# Fitting a helical minibinder to a streptococcal PepSY protein

The surface our binder covers is a stretch of strands and loops, rich in acidic side chains, on a PepSY domain-containing protein from Streptococcus. Every structure and binding effect we discuss is predicted, and none is measured.

Here is the target: MKTKQKKIALKDSKITEDKVEQLRIKEEIDDGISVFDIDFNTKDSKYEYIISTKTGKIIDKSIEQKQWIVSDKEKSIIIDSNKAEVIALQDAGVVDKETIQVNVKEEFEDSLKVYEVRFKTEDKEYEYTIDVSGNILDKSIDTIDE

And here is the starting 75-residue minibinder: NERRRRKVAYLVRLIRYYKEQGGRIARRLYRRAKRKAKLPLAAFLRKNYGLTLQEGYRYLRDEENARRVVREVLQ

Each trial makes substitutions in the parent sequence, the best binder so far, and we carry them forward only if the variant improves on it.

## Trial 1

Provided Gly23His/Arg24Lys/Leu39Ala is present, the binder's predicted hold on the target loosens. In the parent, loop residue Gly23 grazes target Asp30, while on helix 2, Arg24 forms salt bridges with target Asp60 and Asp145. Binder Leu39 nestles against target Trp68, Phe108, Leu112 and Val114, a greasy patch that alanine may be too short to fill. The variant has no reliable placement, so we cannot inspect its contacts.

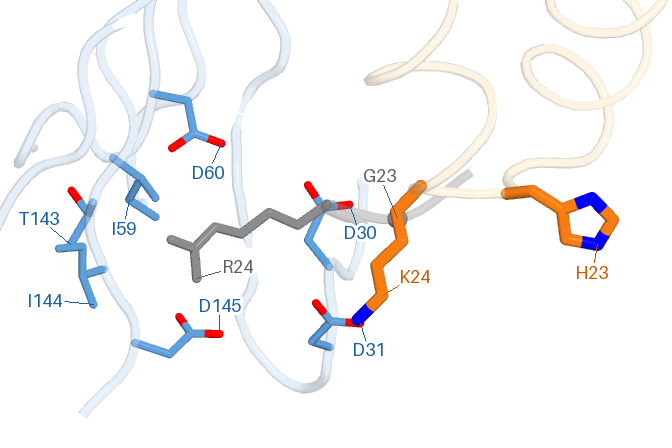
Arg24Lys and Gly23His are overlaid on the earlier pose near target Asp30, Asp60 and Asp145, with old side chains gray, new ones orange and target residues blue. Here and below, any dashes link polar atoms that lie close in one sampled model; the discussion ignores those that don't recur across predictions.

## Trial 2

The modelled interaction between the target and the Arg28Lys/Leu39Phe variant suffers. Binder Arg28 pairs with target Asp60 and Asp142, and lysine keeps that charge. Phenylalanine keeps position 39 hydrophobic but may be too bulky there. With the pose uncertain, we cannot separate the two effects.

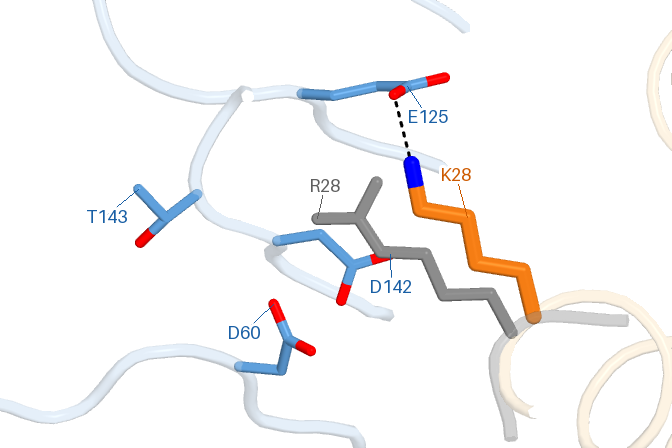
Arg28Lys is shown with target Asp60, Glu125 and Asp142.

## Trial 3

Engineered into the parent sequence, Arg24Tyr/Arg27Glu greatly tightens predicted binding. Yet both arginines give up salt bridges, Arg27 with target Glu28, Asp30, Asp37 and Glu48, and neither replacement makes lasting contact. The binder shifts: its Arg35 gains a hydrogen bond to target Thr129, its Arg46 meets target Leu112, and its Arg28 leaves target Asp60. The new seating may be the benefit, since the substituted residues' contacts do not explain it. This variant becomes the parent.

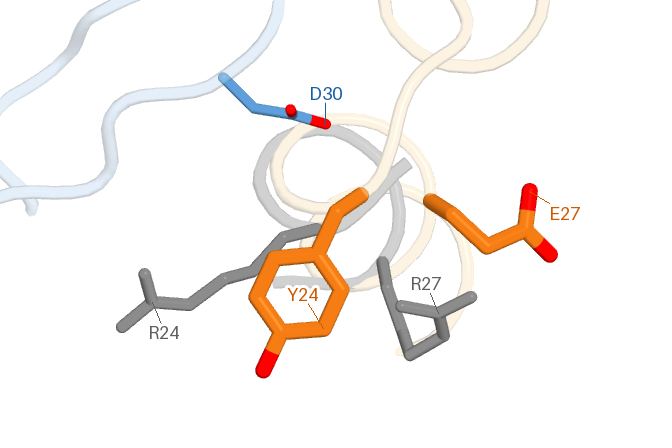
Arg24Tyr and Arg27Glu appear near target Asp30, with the old binder overlaid on the new pose.

## Trial 4

Next to the parent sequence, the Lys7Val/Ala26Glu/Leu39Lys variant is predicted to bind far worse, and finds no dependable pose. Valine cannot keep the salt bridge from Lys7, on helix 1, to target Glu109. Binder Ala26 has no regular partner. Lysine at 39 brings a charge toward target Phe108 and Val114, plausibly another poor match for leucine's patch.

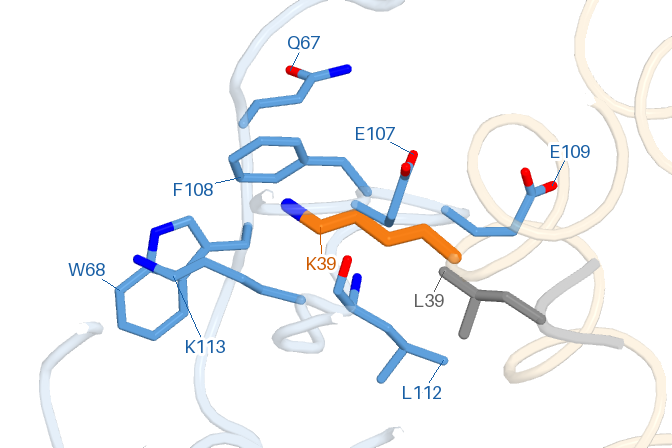
Leu39Lys is overlaid on the earlier pose beside target Trp68, Phe108 and Leu112.

## Trial 5

With Tyr57Gln/Arg61Met present, we expect a much looser hold. On helix 3, Tyr57 lies against target Thr129, Leu137 and Asp138, and Arg61 donates a hydrogen bond to the backbone of target Leu137. Glutamine lacks the broad ring, and methionine cannot donate that bond. Either loss might explain why the variant cannot be placed reliably.

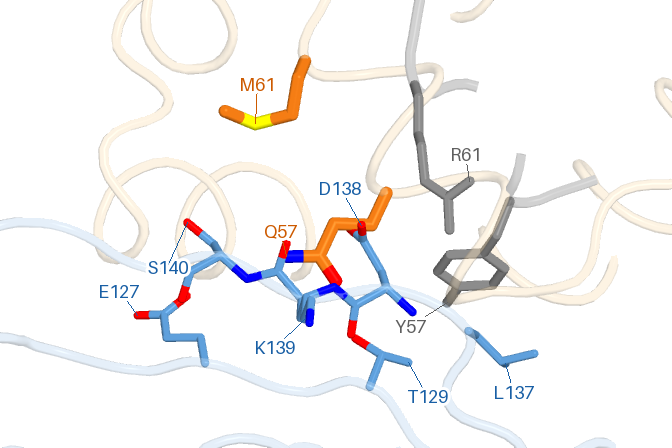
Tyr57Gln and Arg61Met are overlaid on the earlier pose near target Thr129, Leu137 and Asp138.

## Trial 6

The computed interaction with the Tyr10Gly/Leu14Phe variant suffers badly, leaving no trustworthy pose. Neither helix 1 residue consistently touches the target, so contacts give us no explanation. Perhaps glycine destabilizes the helix, or phenylalanine crowds the binder's own fold.

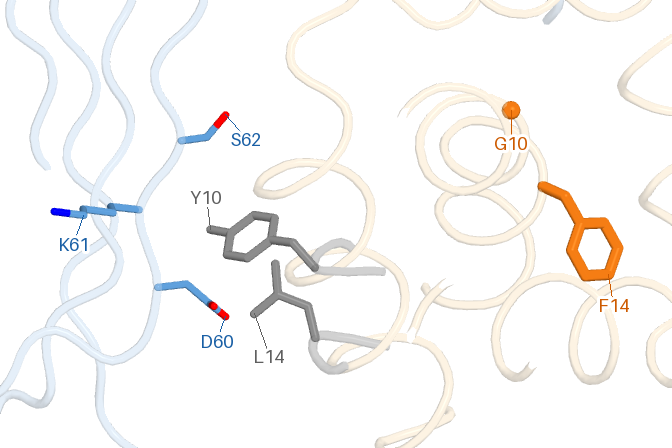
Tyr10Gly and Leu14Phe are overlaid on the earlier pose, with target Asp60, Lys61 and Ser62 drawn.

## Trial 7

Built into the parent sequence, Leu29Ala/Tyr57Val/Arg61Gln sharply loosens predicted binding, and the placement becomes uncertain. Binder Leu29 has no persistent target partner. Again we lose the Tyr57 ring beside target Leu137, which valine probably cannot replace. But Arg61 also changes again, so the tyrosine's share remains an inference.

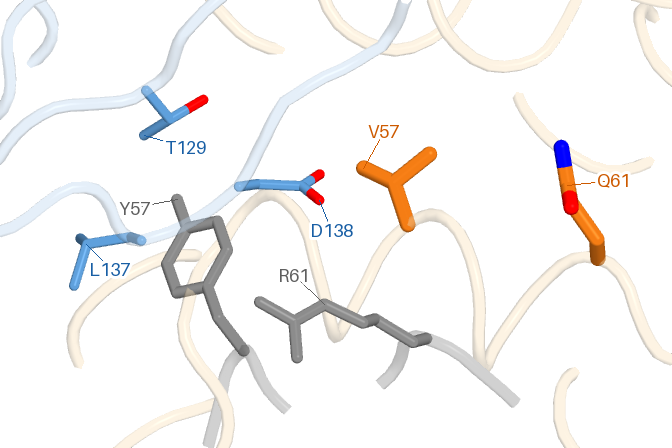
Tyr57Val and Arg61Gln are overlaid on the earlier pose beside target Thr129, Leu137 and Asp138.

## Trial 8

Compared with the parent sequence, the Lys7His/Arg35Leu/Ala43Leu variant binds far worse in the model, with no settled pose. Binder Arg35, on helix 2, bridges target Glu116, Glu127 and Asp138 and hydrogen-bonds to Thr129. Leucine can do none of this, a likely cost. Meanwhile, binder Lys7 and Ala43 both meet target Glu109, where histidine offers less charge and leucine more bulk.

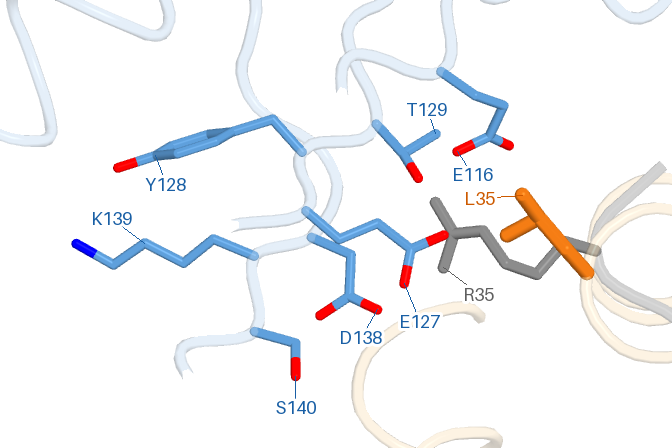
Arg35Leu is shown among target Glu116, Glu127, Thr129 and Asp138.

## Trial 9

Provided Glu27Arg/Arg28Lys/Arg46Tyr is present, the predicted hold tightens. The binder shifts again, and its restored Arg27 pairs with target Asp30 and Asp60 while resting against Ile50. Where binder Arg28 sat near the like charge of target Lys120, Lys28 pairs with target Glu125. Binder Tyr46 keeps the contact with target Leu112. Better charge matching may explain the gain, though no substitution is isolated. All three carry forward.

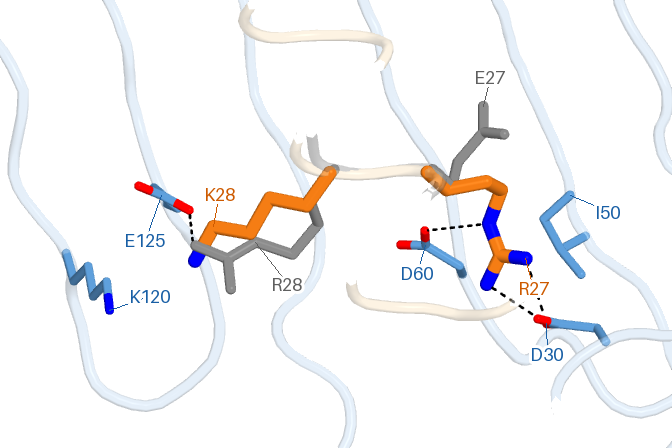
Arg28Lys and Glu27Arg appear with target Asp30, Asp60, Lys120 and Glu125, the old binder overlaid on the new pose.

## Trial 10

The predicted interaction with the Lys28Glu/Lys38His/Ala43Glu variant suffers heavily, and no convincing pose emerges. On helix 2, Lys28 pairs with target Glu125, Lys38 with target Glu64 and Asp138, and Ala43 touches target Glu109. The new glutamates would face acids, and histidine is mostly neutral, so we suspect repulsion and lost salt bridges together.

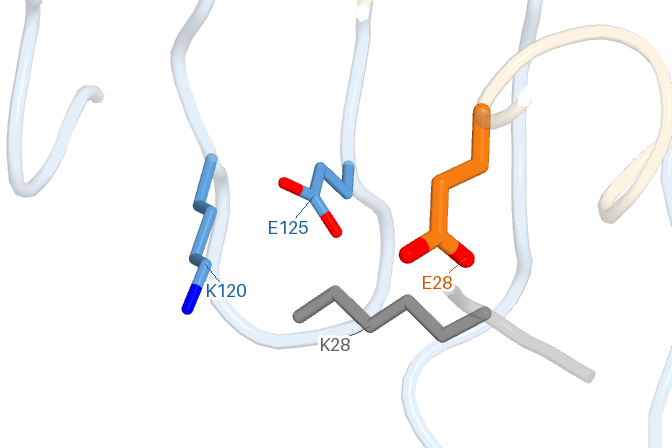
Lys28Glu is overlaid on the earlier pose near target Lys120 and Glu125.

## Trial 11

Introduced into the parent sequence, Tyr24Arg/Arg58Gln/Arg61Ser tightens computed binding. On helix 3, Arg58 only brushes target Gln67, whereas Gln58 settles against target Trp68 and Ile69. Binder Ser61 still touches target Lys66 but gives up arginine's hydrogen bonds to the target backbone. Binder Arg24 loses tyrosine's contact with target Asp60 and merely skims Asp30 and Asp31. Shorter, neutral side chains may let helix 3 fit this loop better. We adopt all three.

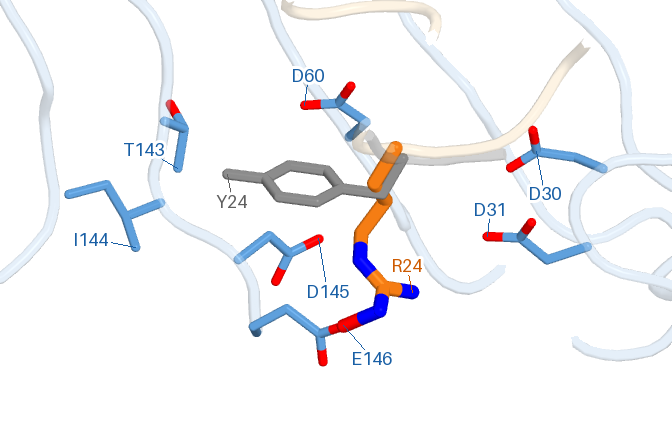
Tyr24Arg is shown near target Asp30, Asp31 and Asp60.

## Trial 12

Beside the parent sequence, the Arg4Lys/Leu53Phe variant is expected to bind far worse, and its placement is unresolved. Both substitutions look conservative. However, lysine may not reproduce the salt bridges from Arg4, on helix 1, to target Glu109 and Asp110. And Leu53, on helix 3, fits against target Leu112 and Leu137, where a rigid ring may lack room.

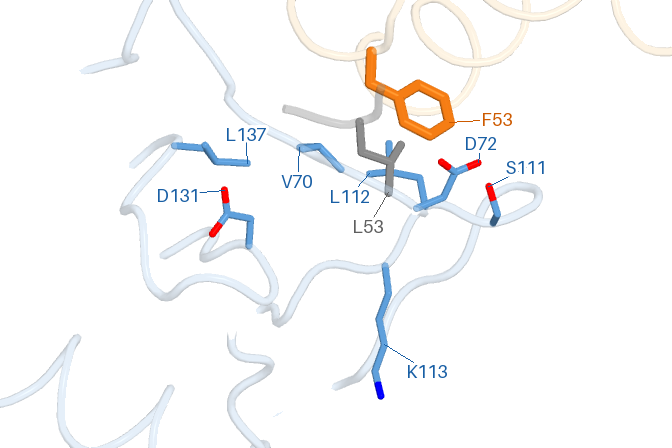
Leu53Phe is shown with target Val70, Leu112 and Leu137.

## Trial 13

Once Arg27Val/Arg35Gln/Glu55Gly is present, the modelled hold loosens greatly, with no credible pose. Binder Arg27 loses the charge that pairs with target Asp30 and Asp60, and glycine removes the side chain touching target Ile69. Glutamine at 35 can hydrogen-bond but cannot form salt bridges with target Glu116, Glu127 and Asp138, suggesting that polarity alone is insufficient.

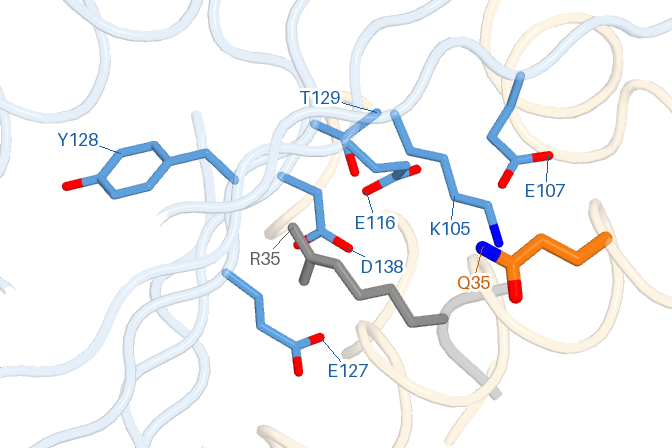
Arg35Gln is overlaid on the earlier pose among target Glu116, Glu127 and Asp138.

## Trial 14

The predicted interaction with the Arg3Met/Lys7Glu/Lys38Phe variant suffers severely. Binder position 3 stays clear of the target, and Glu7 drops the salt bridge to target Glu109. Binder Phe38 reaches target Trp68 but surrenders the bridges to Glu64 and Asp138, while binder Arg35 loses target Glu116. The aromatic contact apparently cannot repay these losses.

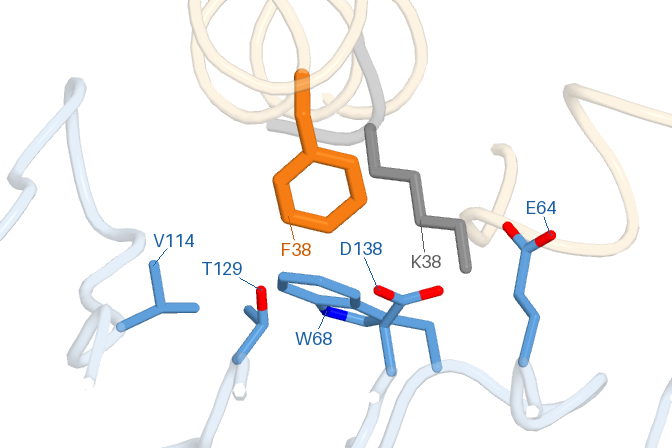
Lys38Phe is shown with target Glu64, Trp68 and Asp138.

## Trial 15

Engineered into the parent sequence, Arg3Tyr/Lys38Arg/Gln54Leu loosens predicted binding. Binder Arg38 keeps the bridges to target Glu64 and Asp138, and Tyr3 just reaches target Glu109. On helix 3, Leu54 trades target Ile69 and Asn135 for Val70, retaining Leu137. Elsewhere, binder Arg4 loses target Glu109, and binder Arg24 gains a bridge to target Asp60 as Arg31 loses one. These mixed changes reveal no single cause.

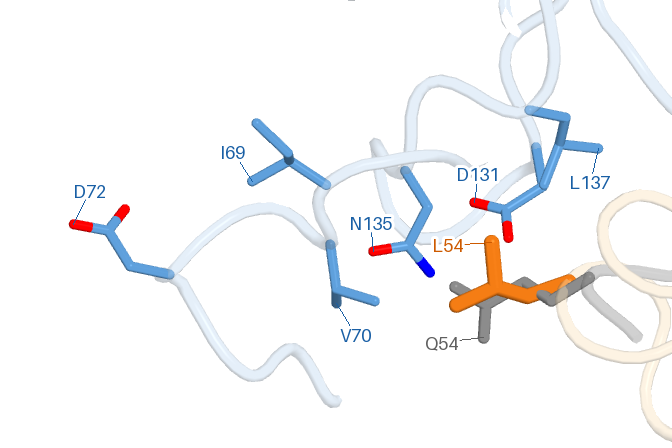
Gln54Leu is shown among target Ile69, Val70, Asn135 and Leu137.

## Trial 16

Next to the parent sequence, the Arg24Leu/Arg35Lys/Gln58Glu variant is computed to bind far worse, without a well-defined pose. Binder Arg24 has little contact to lose, and Glu58 brings a charge toward target Trp68 and Ile69. Lysine preserves the charge at 35, but probably cannot match arginine's reach across the target's acids, Thr129, Ser140 and nearby backbone.

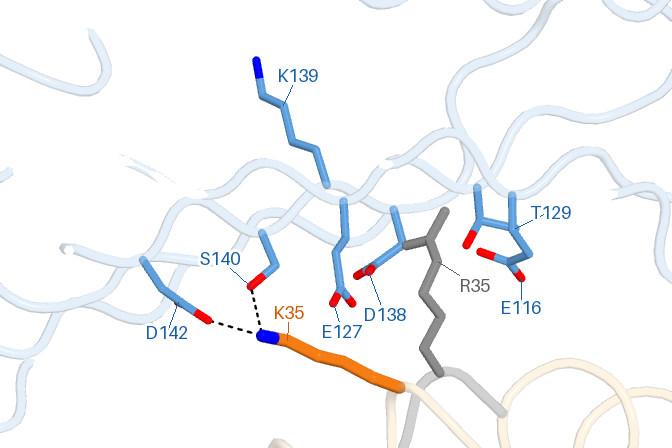
Arg35Lys is shown among target Glu116, Glu127, Asp138 and Ser140.

## What the target wants

The best design comes from trial 11 and is predicted to bind far better than the start, with a confidently modelled interface. Positions 24 and 27 are arginine again, leaving Arg28Lys/Arg46Tyr/Arg58Gln/Arg61Ser as the net change.

Here is its sequence: NERRRRKVAYLVRLIRYYKEQGGRIARKLYRRAKRKAKLPLAAFLYKNYGLTLQEGYQYLSDEENARRVVREVLQ

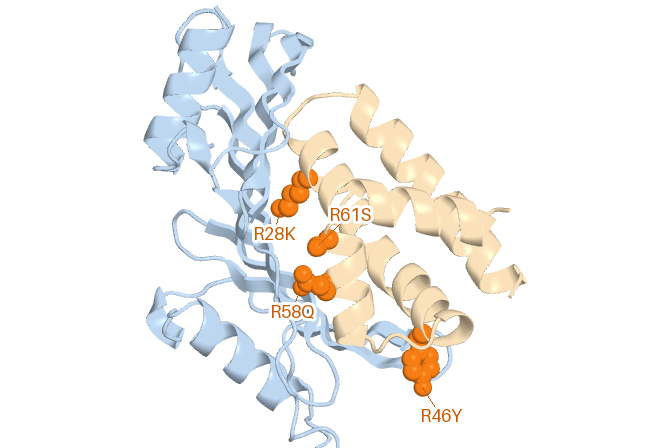
The final complex shows the target in pale blue, the binder in pale orange and side chains that differ from the start as orange spheres.

Since substitutions always come in groups, our lessons about single positions are inferences. The predictions favor a positive helix 2 against the target's acids, centered on binder Arg35 at target Glu116, Glu127 and Asp138. Binder Arg27, Lys28, Arg31 and Lys38 extend that pairing, although position 27 can do without it in another pose. On helix 1, Arg4 and Lys7 suit target Glu109.

The predictions also favor closely fitted hydrophobic side chains: binder Leu39 against target Phe108 and Val114, and binder Leu53, Tyr46 and Tyr57 around target Leu112 and Leu137. Neutral, polar residues at binder positions 54, 58 and 61 suit the target loop from Lys66 to Ile69.

They argue against replacing binder Arg35, even with lysine, resizing Leu39 or Leu53, removing the Tyr57 ring, placing acids at 7, 28 or 43, and disturbing helix 1 even where it does not touch the target.